# Side-chain substitutions in a minibinder against a Planctomycetota HIT family protein

The binder covers a largely hydrophobic patch near the N-terminus of a HIT family protein from a Planctomycetota bacterium, together with neighbouring loops that carry polar and acidic side chains. All structures and effects on binding described here come from computational prediction, and none is measured.

Target sequence: MRNPDCIFCKIIAGEIPSVQVYGDDRVVAFLDINPIAPGHTLLVPREHHATLPETPPEVLAALMAAARPVAQGLLAATRGEGFNFFQFNGACSGQEVMHLHFHLIPRRARDGVSFQWKQGRYREGEMAALGERIRGAIRCV

Starting 79-residue binder: GMSAIEIAKEFIKRLKKAGKDDLANVLTKYMRFVQYAMEQNGETEASRELARSVLKQHVEVLRQAGEEEFAKEIEKALQ

In silico complex, binder last:
């Protein structure tokens, strides 16, 4: 499945340039042109799926299988000490291109990159109640 | 009329002036793909079509954010 107006579909088709670092029959990885750190890589299914919940399980499995060799290569090539691995679903969560993509960002101690978020707390009983609702919702999928 | 690249530059300015910097930043990031393509291959039909596609994708971003008037204006400019 392809969307002709999708930036990533155009990259995968070779219609616009990219620096590809991995490819198999289901998955492509290429460098982010706006990197958070050197070697910032996007891991992308060839098929157009917007978000993780919409993506077939076999495509997700192929992405995770590819993530291992891609991460190993990134760490070796950048002499990284670790990496971040994350993915956004929906505009409210920071997704800007509506084609599923995982970020792999090589990291080193004191590299000047930071992530910040505010942690909250549950009120009495709220965590357990929410947990039961979530379990119930998962059983119905 | 205005090219897709000129339209994108105009709407980035208008979104910032309206206090919608995060939406303007999304379009700015999209336009970096167009810029990269032109740096590698020069201006081509592929880069012009990418610029049009970028604006169409940004229309959807605007609609999801509730910015229907900006979305309609971009669509009209693309016609």
């Amino acid at each position: 499945m392809r969307n002709p107006d999708c930036i990533f579909c155009k990259i995968i088709a070779g219609e616009i340039p990219s620096v590809q670092v991995y490819g198999d029959d289901r998955v492509v990885a290429f460098l982010d042109i706006n990197p958070i750190a050197p070697g910032h890589t996007l891991l992308v299914p060839r098929e157009h799926h917007a978000t993780l919940p919409e993506t077939p399980p076999e495509v997700l499995a192929a992405l995770m299988a590819a993530a291992r060799p891609v991460a190993q290569g990134l760490l070796a090539a950048t002499r990284g000490e670790g990496f971040n691995f994350f993915q956004f679903n929906g505009a409210c969560s920071g997704q800007e291109v509506m084609h599923l993509h995982f970020h792999l960002i090589p990291r080193r101690a004191r590299d000047g990159v930071s992530f910040q978020w505010k942690q909250g707390r549950y009120r009495e009983g709220e965590m357990a109640a929410l947990g039961e609702r979530i379990r119930g919702a998962i059983r119905c999928v | 009329g205005m090219s897709a690249i000129e339209i994108a530059k105009e709407f980035i300015k208008r979104l910032k002036k309206a206090g919608k910097d995060d939406l303007a930043n999304v379009l700015t990031k999209y336009m970096r793909f167009v810029q990269y393509a032109m740096e590698q291959n020069g201006e081509t039909e592929a880069s012009r079509e990418l610029a049009r596609s970028v604006l169409k994708q940004h229309v959807e971003v605007l609609r999801q954010a509730g910015e229907e008037e900006f979305a309609k204006e971009i669509e009209k400019a693309l016609q």

The starting binder engages through helices 2 and 3. Its F33 lies against target I7, F8, I11 and I33, while its Y36, A37 and Q40 cover target P17. Binder K29 forms a salt bridge with target E96. Each mutant is compared with the baseline, the best design up to that point.

## 1. L50N

Binder L50, in helix 3, rests against target K10 and I16. Replacing it with asparagine greatly reduces predicted binding. N50 hydrogen-bonds to K10 and still meets I16, but binder S53 and Q57 lose their hydrogen bonds to target D5. A polar amide is probably a poor substitute for leucine beside this hydrophobic surface.

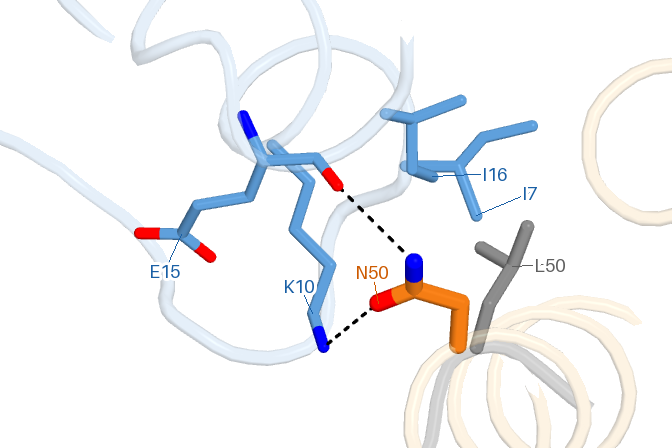
L50N near target I7, K10, E15 and I16, with the old side chain gray, the new one orange and target residues blue. The close-ups each come from a single predicted structure, whose polar contacts are dashed; only those that persist from model to model count as bonds in the text.

## 2. A65M

Binder A65, farther along helix 3, makes no consistent contact with the target. The methionine mutant outperforms the starting design in silico and becomes the baseline. M65 reaches target A91 and C92, while binder Q64 gains a hydrogen bond to the A91 backbone and binder E60 meets target M98. The longer nonpolar side chain appears to extend the interface onto a previously unused patch.

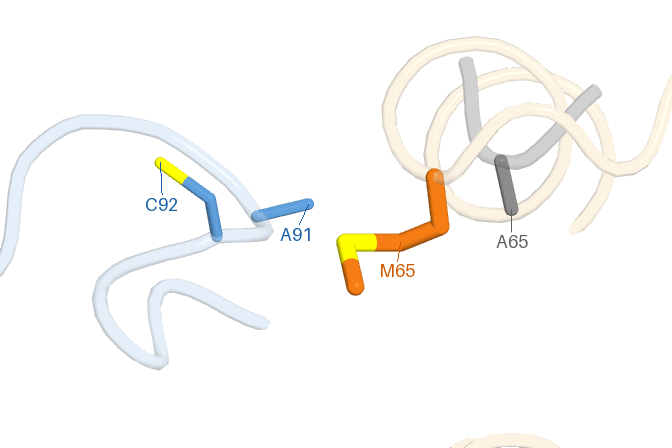
A65M beside target A91 and C92.

## 3. E49R/S53K

In helix 3, binder E49 grazes target K10, and binder S53 hydrogen-bonds to target D5. Making both basic is expected to hurt severely. No reliable complex is predicted, so contacts cannot explain the result. Arginine might repel K10, or lysine might be too long for the space beside D5.

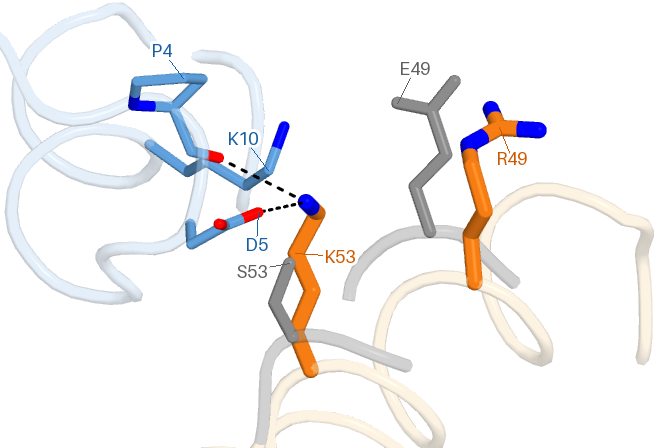
E49R and S53K with target P4, D5 and K10.

## 4. Q64N

Binder Q64 lies against target A91 and hydrogen-bonds to its backbone. With asparagine, one methylene shorter, the design is a poorer predicted binder. N64 no longer holds the target, and the contacts of binder E60 with M98 and binder M65 with A91 also disappear. Glutamine's reach seems to secure this end of the interface.

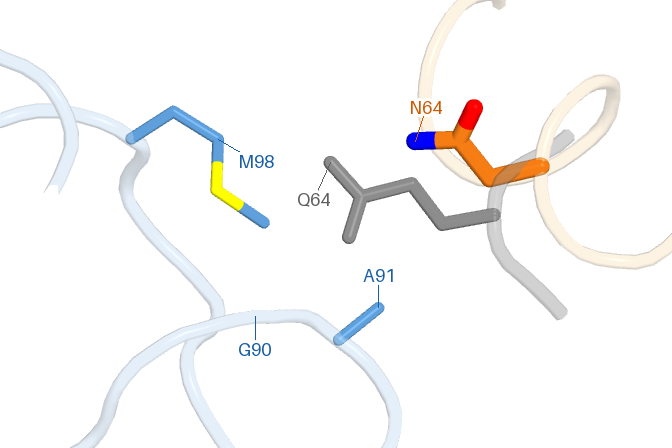
Q64N near target G90, A91 and M98.

## 5. E60A

Binder E60 leans on target M98 from helix 3. Truncation to alanine is expected to reduce affinity. A60 falls short of the target, suggesting that glutamate's methylene groups provide useful packing against the methionine despite the charged tip.

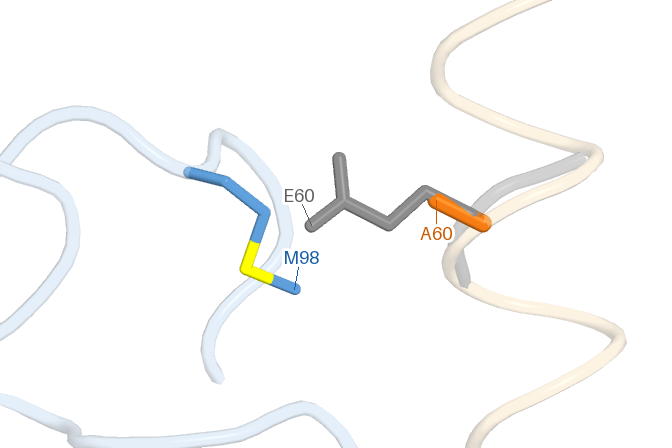
E60A beside target M98.

## 6. K29T/R32H/Y36I/V54Y

In helix 2, binder K29 touches target N34 and pairs with E96, R32 hydrogen-bonds to N34, and Y36 covers target P17 and I33. Binder V54, in helix 3, meets target I7. The mutant underperforms the baseline by a wide margin in silico. Its placement on the target is too uncertain to read contacts from, and the loss cannot be assigned to any one substitution.

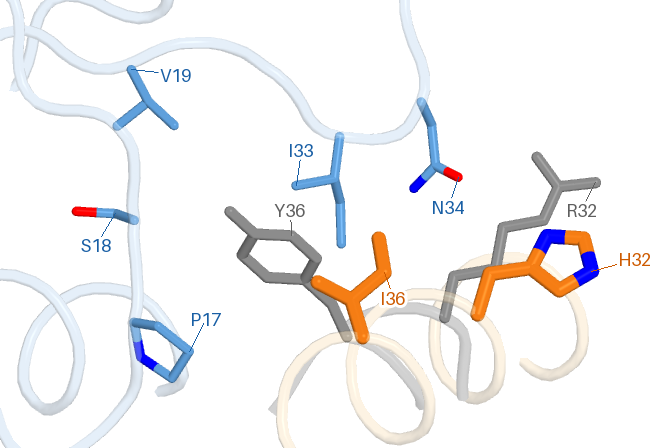
Y36I and R32H, laid onto the baseline pose, with target P17, S18, V19, I33 and N34.

## 7. K29R/A46G/S53A/Q64F

Binder K29 contacts target N34 and E96, A46 skims E15 and I16, S53 bonds to D5, and Q64 bonds to the A91 backbone. Predicted binding falls sharply with the four substitutions. R29 keeps the salt bridge, G46 leaves the target, and A53 touches D5 without a hydrogen bond. F64 lies on A91 and C92, while binder M65 loses both and E60 loses M98. The ring may displace its neighbours, and glycine may weaken the helix, but neither effect is isolated.

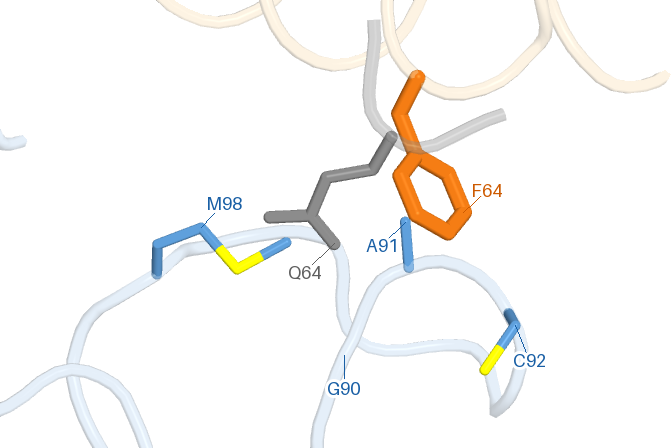
Q64F with target G90, A91, C92 and M98.

## 8. K29R/F33Y

Binder K29 sits between target N34 and E96, and binder F33 occupies the patch formed by target I7, F8, I11 and I33. Together these conservative substitutions are expected to enhance affinity, and both enter the baseline. R29 retains the E96 salt bridge and adds a backbone hydrogen bond with N34, while Y33 keeps all four hydrophobic partners. The added bond may contribute, although the two substitutions cannot be credited separately.

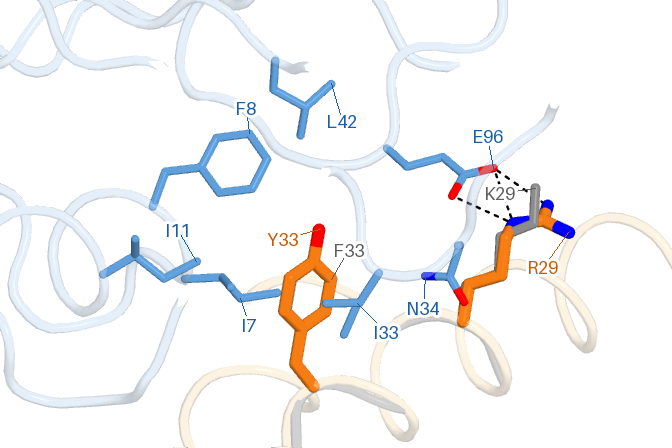
K29R and F33Y among target I7, F8, I11, I33, N34, L42 and E96.

## 9. R32S/L50M/V54A/E60L

Binder R32 lies along target N34 and bonds to it, while L50, V54 and E60 touch target I16, I7 and M98, respectively. This mutant is a much poorer predicted binder. S32 keeps only the hydrogen bond and M50 still meets I16, but A54 and L60 scarcely reach their partners. Thinner packing at several sites is a plausible cause.

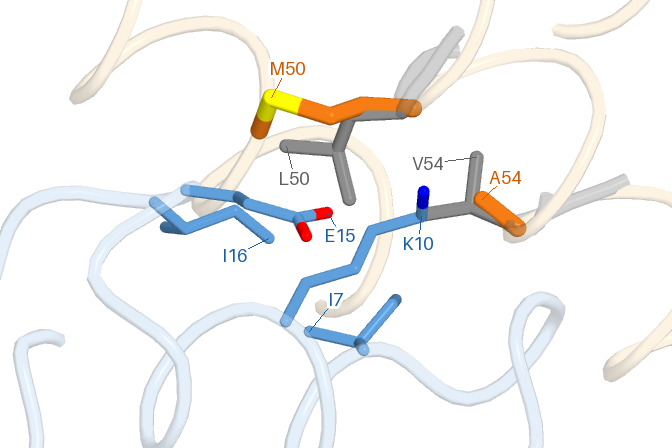
L50M and V54A near target I7, K10, E15 and I16.

## 10. A37I/A46E/L50V/Q57E

In the baseline, binder A37 touches target P17, A46 brushes E15 and I16, L50 meets I16, and Q57 rests on I7. The combination is expected to reduce affinity substantially. I37 shifts to I16, V50 stays on it, and E46 makes no lasting contact. E57 adds target V97 and a bond to the M98 backbone, yet binder Y33 loses F8 and S53 loses D5. Two new carboxylates may also be unwelcome near target D5, E15 and E96.

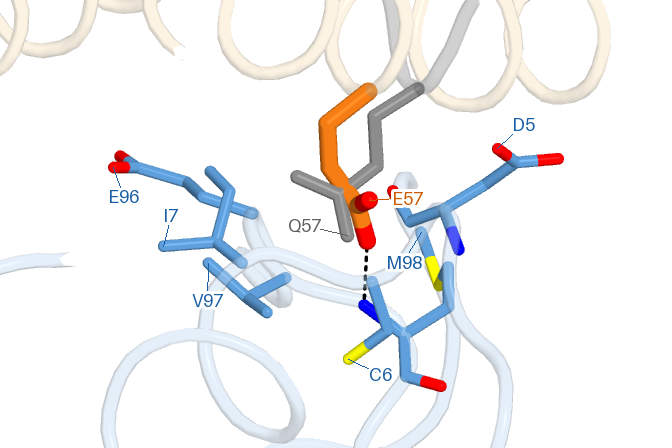
Q57E with target D5, C6, I7, E96, V97 and M98.

## 11. R29H/M65I

Binder R29 engages target N34 and E96, and binder M65 covers target A91 and C92. Predicted binding is essentially unchanged with histidine and isoleucine, and the baseline stands. H29 keeps the N34 contacts and exchanges the salt bridge for a hydrogen bond to E96. I65 retains only A91. Both sites appear to tolerate alternatives that preserve their main partners.

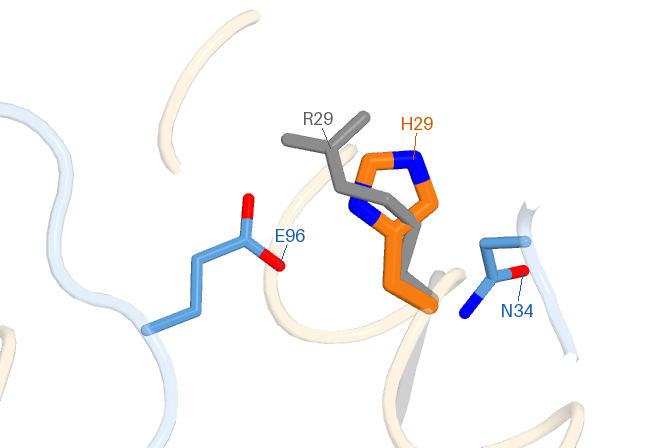
R29H beside target N34 and E96.

## 12. S53A

Binder S53 touches target D5 and hydrogen-bonds to it. The alanine mutant performs about as well as the baseline in silico and is not adopted. A53 still touches D5, while binder E49 gains a salt bridge to target K10 and binder L50 reaches I7. The hydroxyl seems dispensable, perhaps because these contacts compensate.

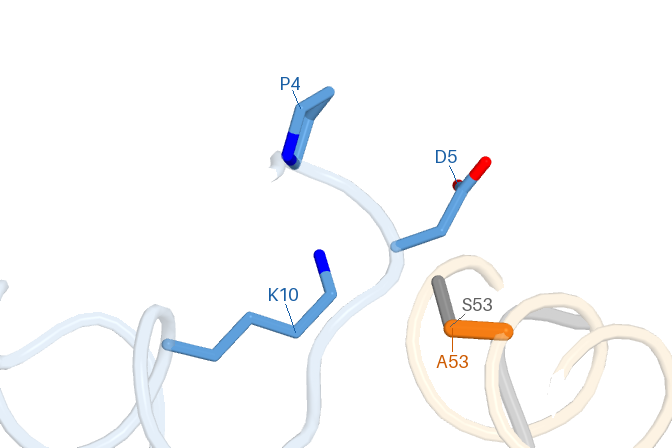
S53A near target P4, D5 and K10.

## 13. V54Y

Binder V54 sits against target I7, at the centre of the interface. Tyrosine here is expected to hurt badly. Y54 still contacts I7, but binder Y30 loses that residue and binder Y33 loses both I7 and F8. The large ring probably wedges helix 2 away from the hydrophobic patch.

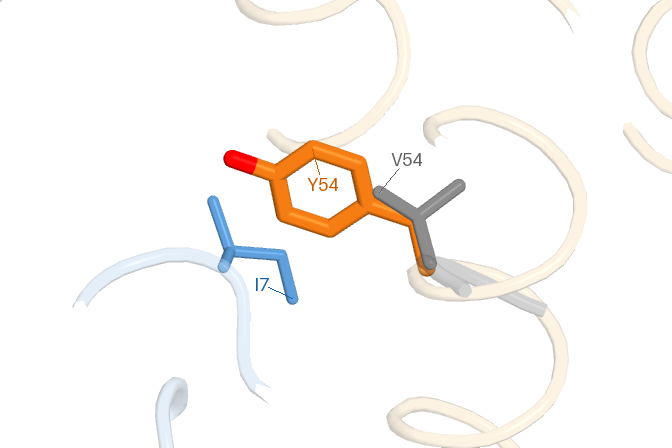
V54Y beside target I7.

## 14. N41E/Q57F

Binder N41, in helix 2, lies just within reach of target P17, and binder Q57 contacts target I7. The double mutant underperforms heavily in silico. E41 is detached from the target, whereas F57 spreads across I7, E96 and V97. Binder Y30 loses I7 and its bond to the E96 backbone, though it gains another bond to E96 and contact with V97. Crowding by the new ring is plausible, but N41E may share responsibility.

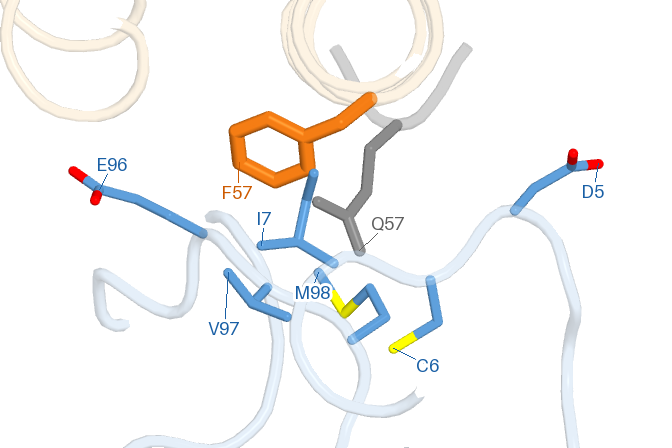
Q57F with target D5, C6, I7, E96, V97 and M98.

## 15. Y30L/N41M/S47T/Q57N

Binder Y30 touches target I7 and E96 and bonds to the E96 backbone. Binder N41 grazes P17, S47 has no regular partner, and Q57 meets I7. Predicted binding is improved, and all four substitutions are carried forward. N57 keeps I7 and hydrogen-bonds to the backbones of E96 and M98. L30 retains only its packing against E96, M41 skims E15, I16 and P17, and T47 remains uninvolved. The smaller leucine may leave room for the short amide to grip the loop, although no substitution is tested alone.

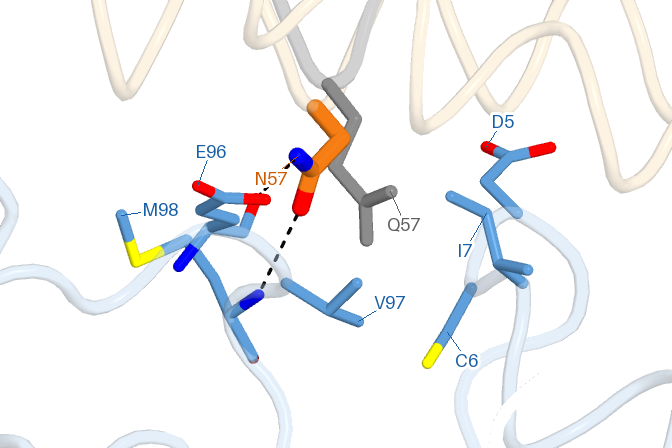
Q57N with target D5, C6, I7, E96, V97 and M98.

## 16. V26F/L30E

Binder V26 and L30, a turn apart in helix 2, both rest on target E96. Changing them to phenylalanine and glutamate yields a poorer predicted binder. F26 keeps E96 and adds target G94, but E30 only grazes I7, E96 and V97. A carboxylate near E96 and two nonpolar residues is a likely liability, though F26 may also contribute.

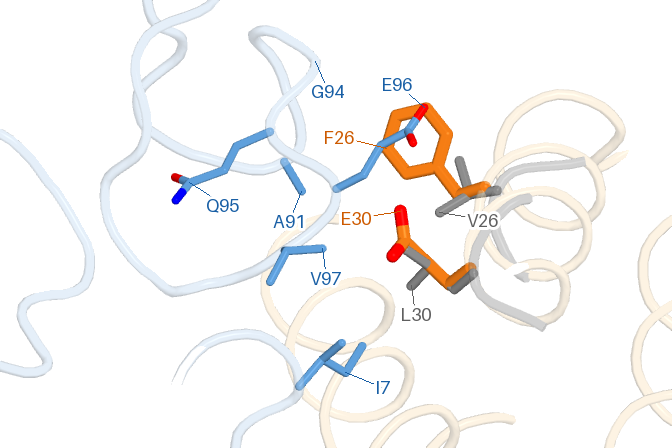
V26F and L30E with target I7, A91, G94, Q95, E96 and V97.

## 17. V26I/R29Q/V54I/N57Q

Binder V26 touches target E96, R29 engages N34 and E96, V54 meets I7, and N57 touches I7 while bonding to the E96 and M98 backbones. These substitutions are expected to reduce affinity. I26 and I54 keep their partners, but Q29 loses the salt bridge, Q57 contacts only V97, and binder Y33 loses F8. Weaker anchoring to the E96 loop is a reasonable explanation.

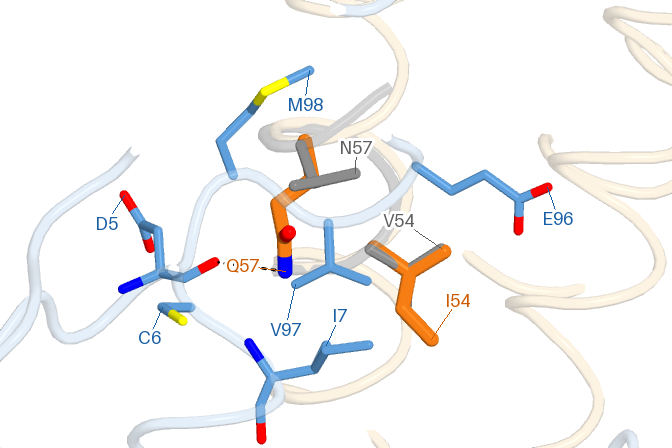
N57Q and V54I with target D5, C6, I7, E96, V97 and M98.

## What the predictions favor for this target

The best design is mutant 15, which carries K29R/Y30L/F33Y/N41M/S47T/Q57N/A65M and far outperforms the starting binder in silico.

Final sequence: GMSAIEIAKEFIKRLKKAGKDDLANVLTRLMRYVQYAMEQMGETEATRELARSVLKNHVEVLRQMGEEEFAKEIEKALQ

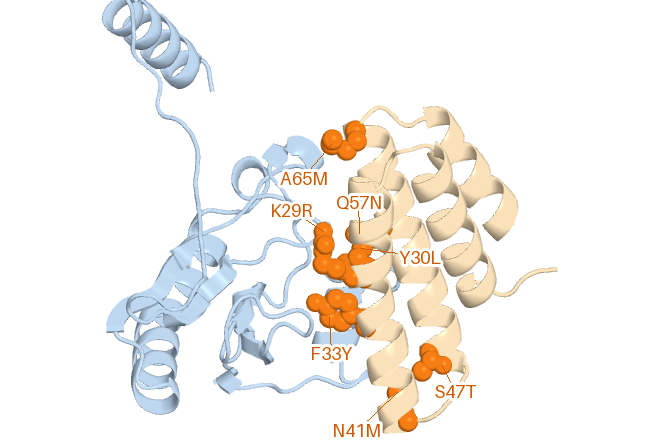
The final complex, with the target pale blue, the binder pale orange and side chains that differ from the start shown as orange spheres.

The predictions favor a closely fitted hydrophobic centre. It has an aromatic residue at binder position 33 over target I7, F8, I11 and I33, leucine at 50 against I7 and I16, and a compact valine at 54 against I7. Binder Y36, A37 and Q40 cover target P17 in both the starting and final designs.

Around this centre, the favored design places polar groups against the target's loops. Arginine at 29 spans N34 and E96, with histidine apparently tolerated, and asparagine at 57 bonds to the E96 and M98 backbones. Position 53, beside D5, accepts serine or alanine. Farther along helix 3, reach is rewarded: glutamate at 60 meets M98, glutamine at 64 bonds to the A91 backbone, and methionine at 65 covers A91 and C92.

Single substitutions argue against asparagine at 50, a bulky ring at 54, and shortening E60 or Q64. With less certainty, the combined mutants also disfavor phenylalanine at 57 or 64, glutamate at 30, and paired basic residues at 49 and 53. A new contact offers little predicted benefit when it comes at the expense of existing packing.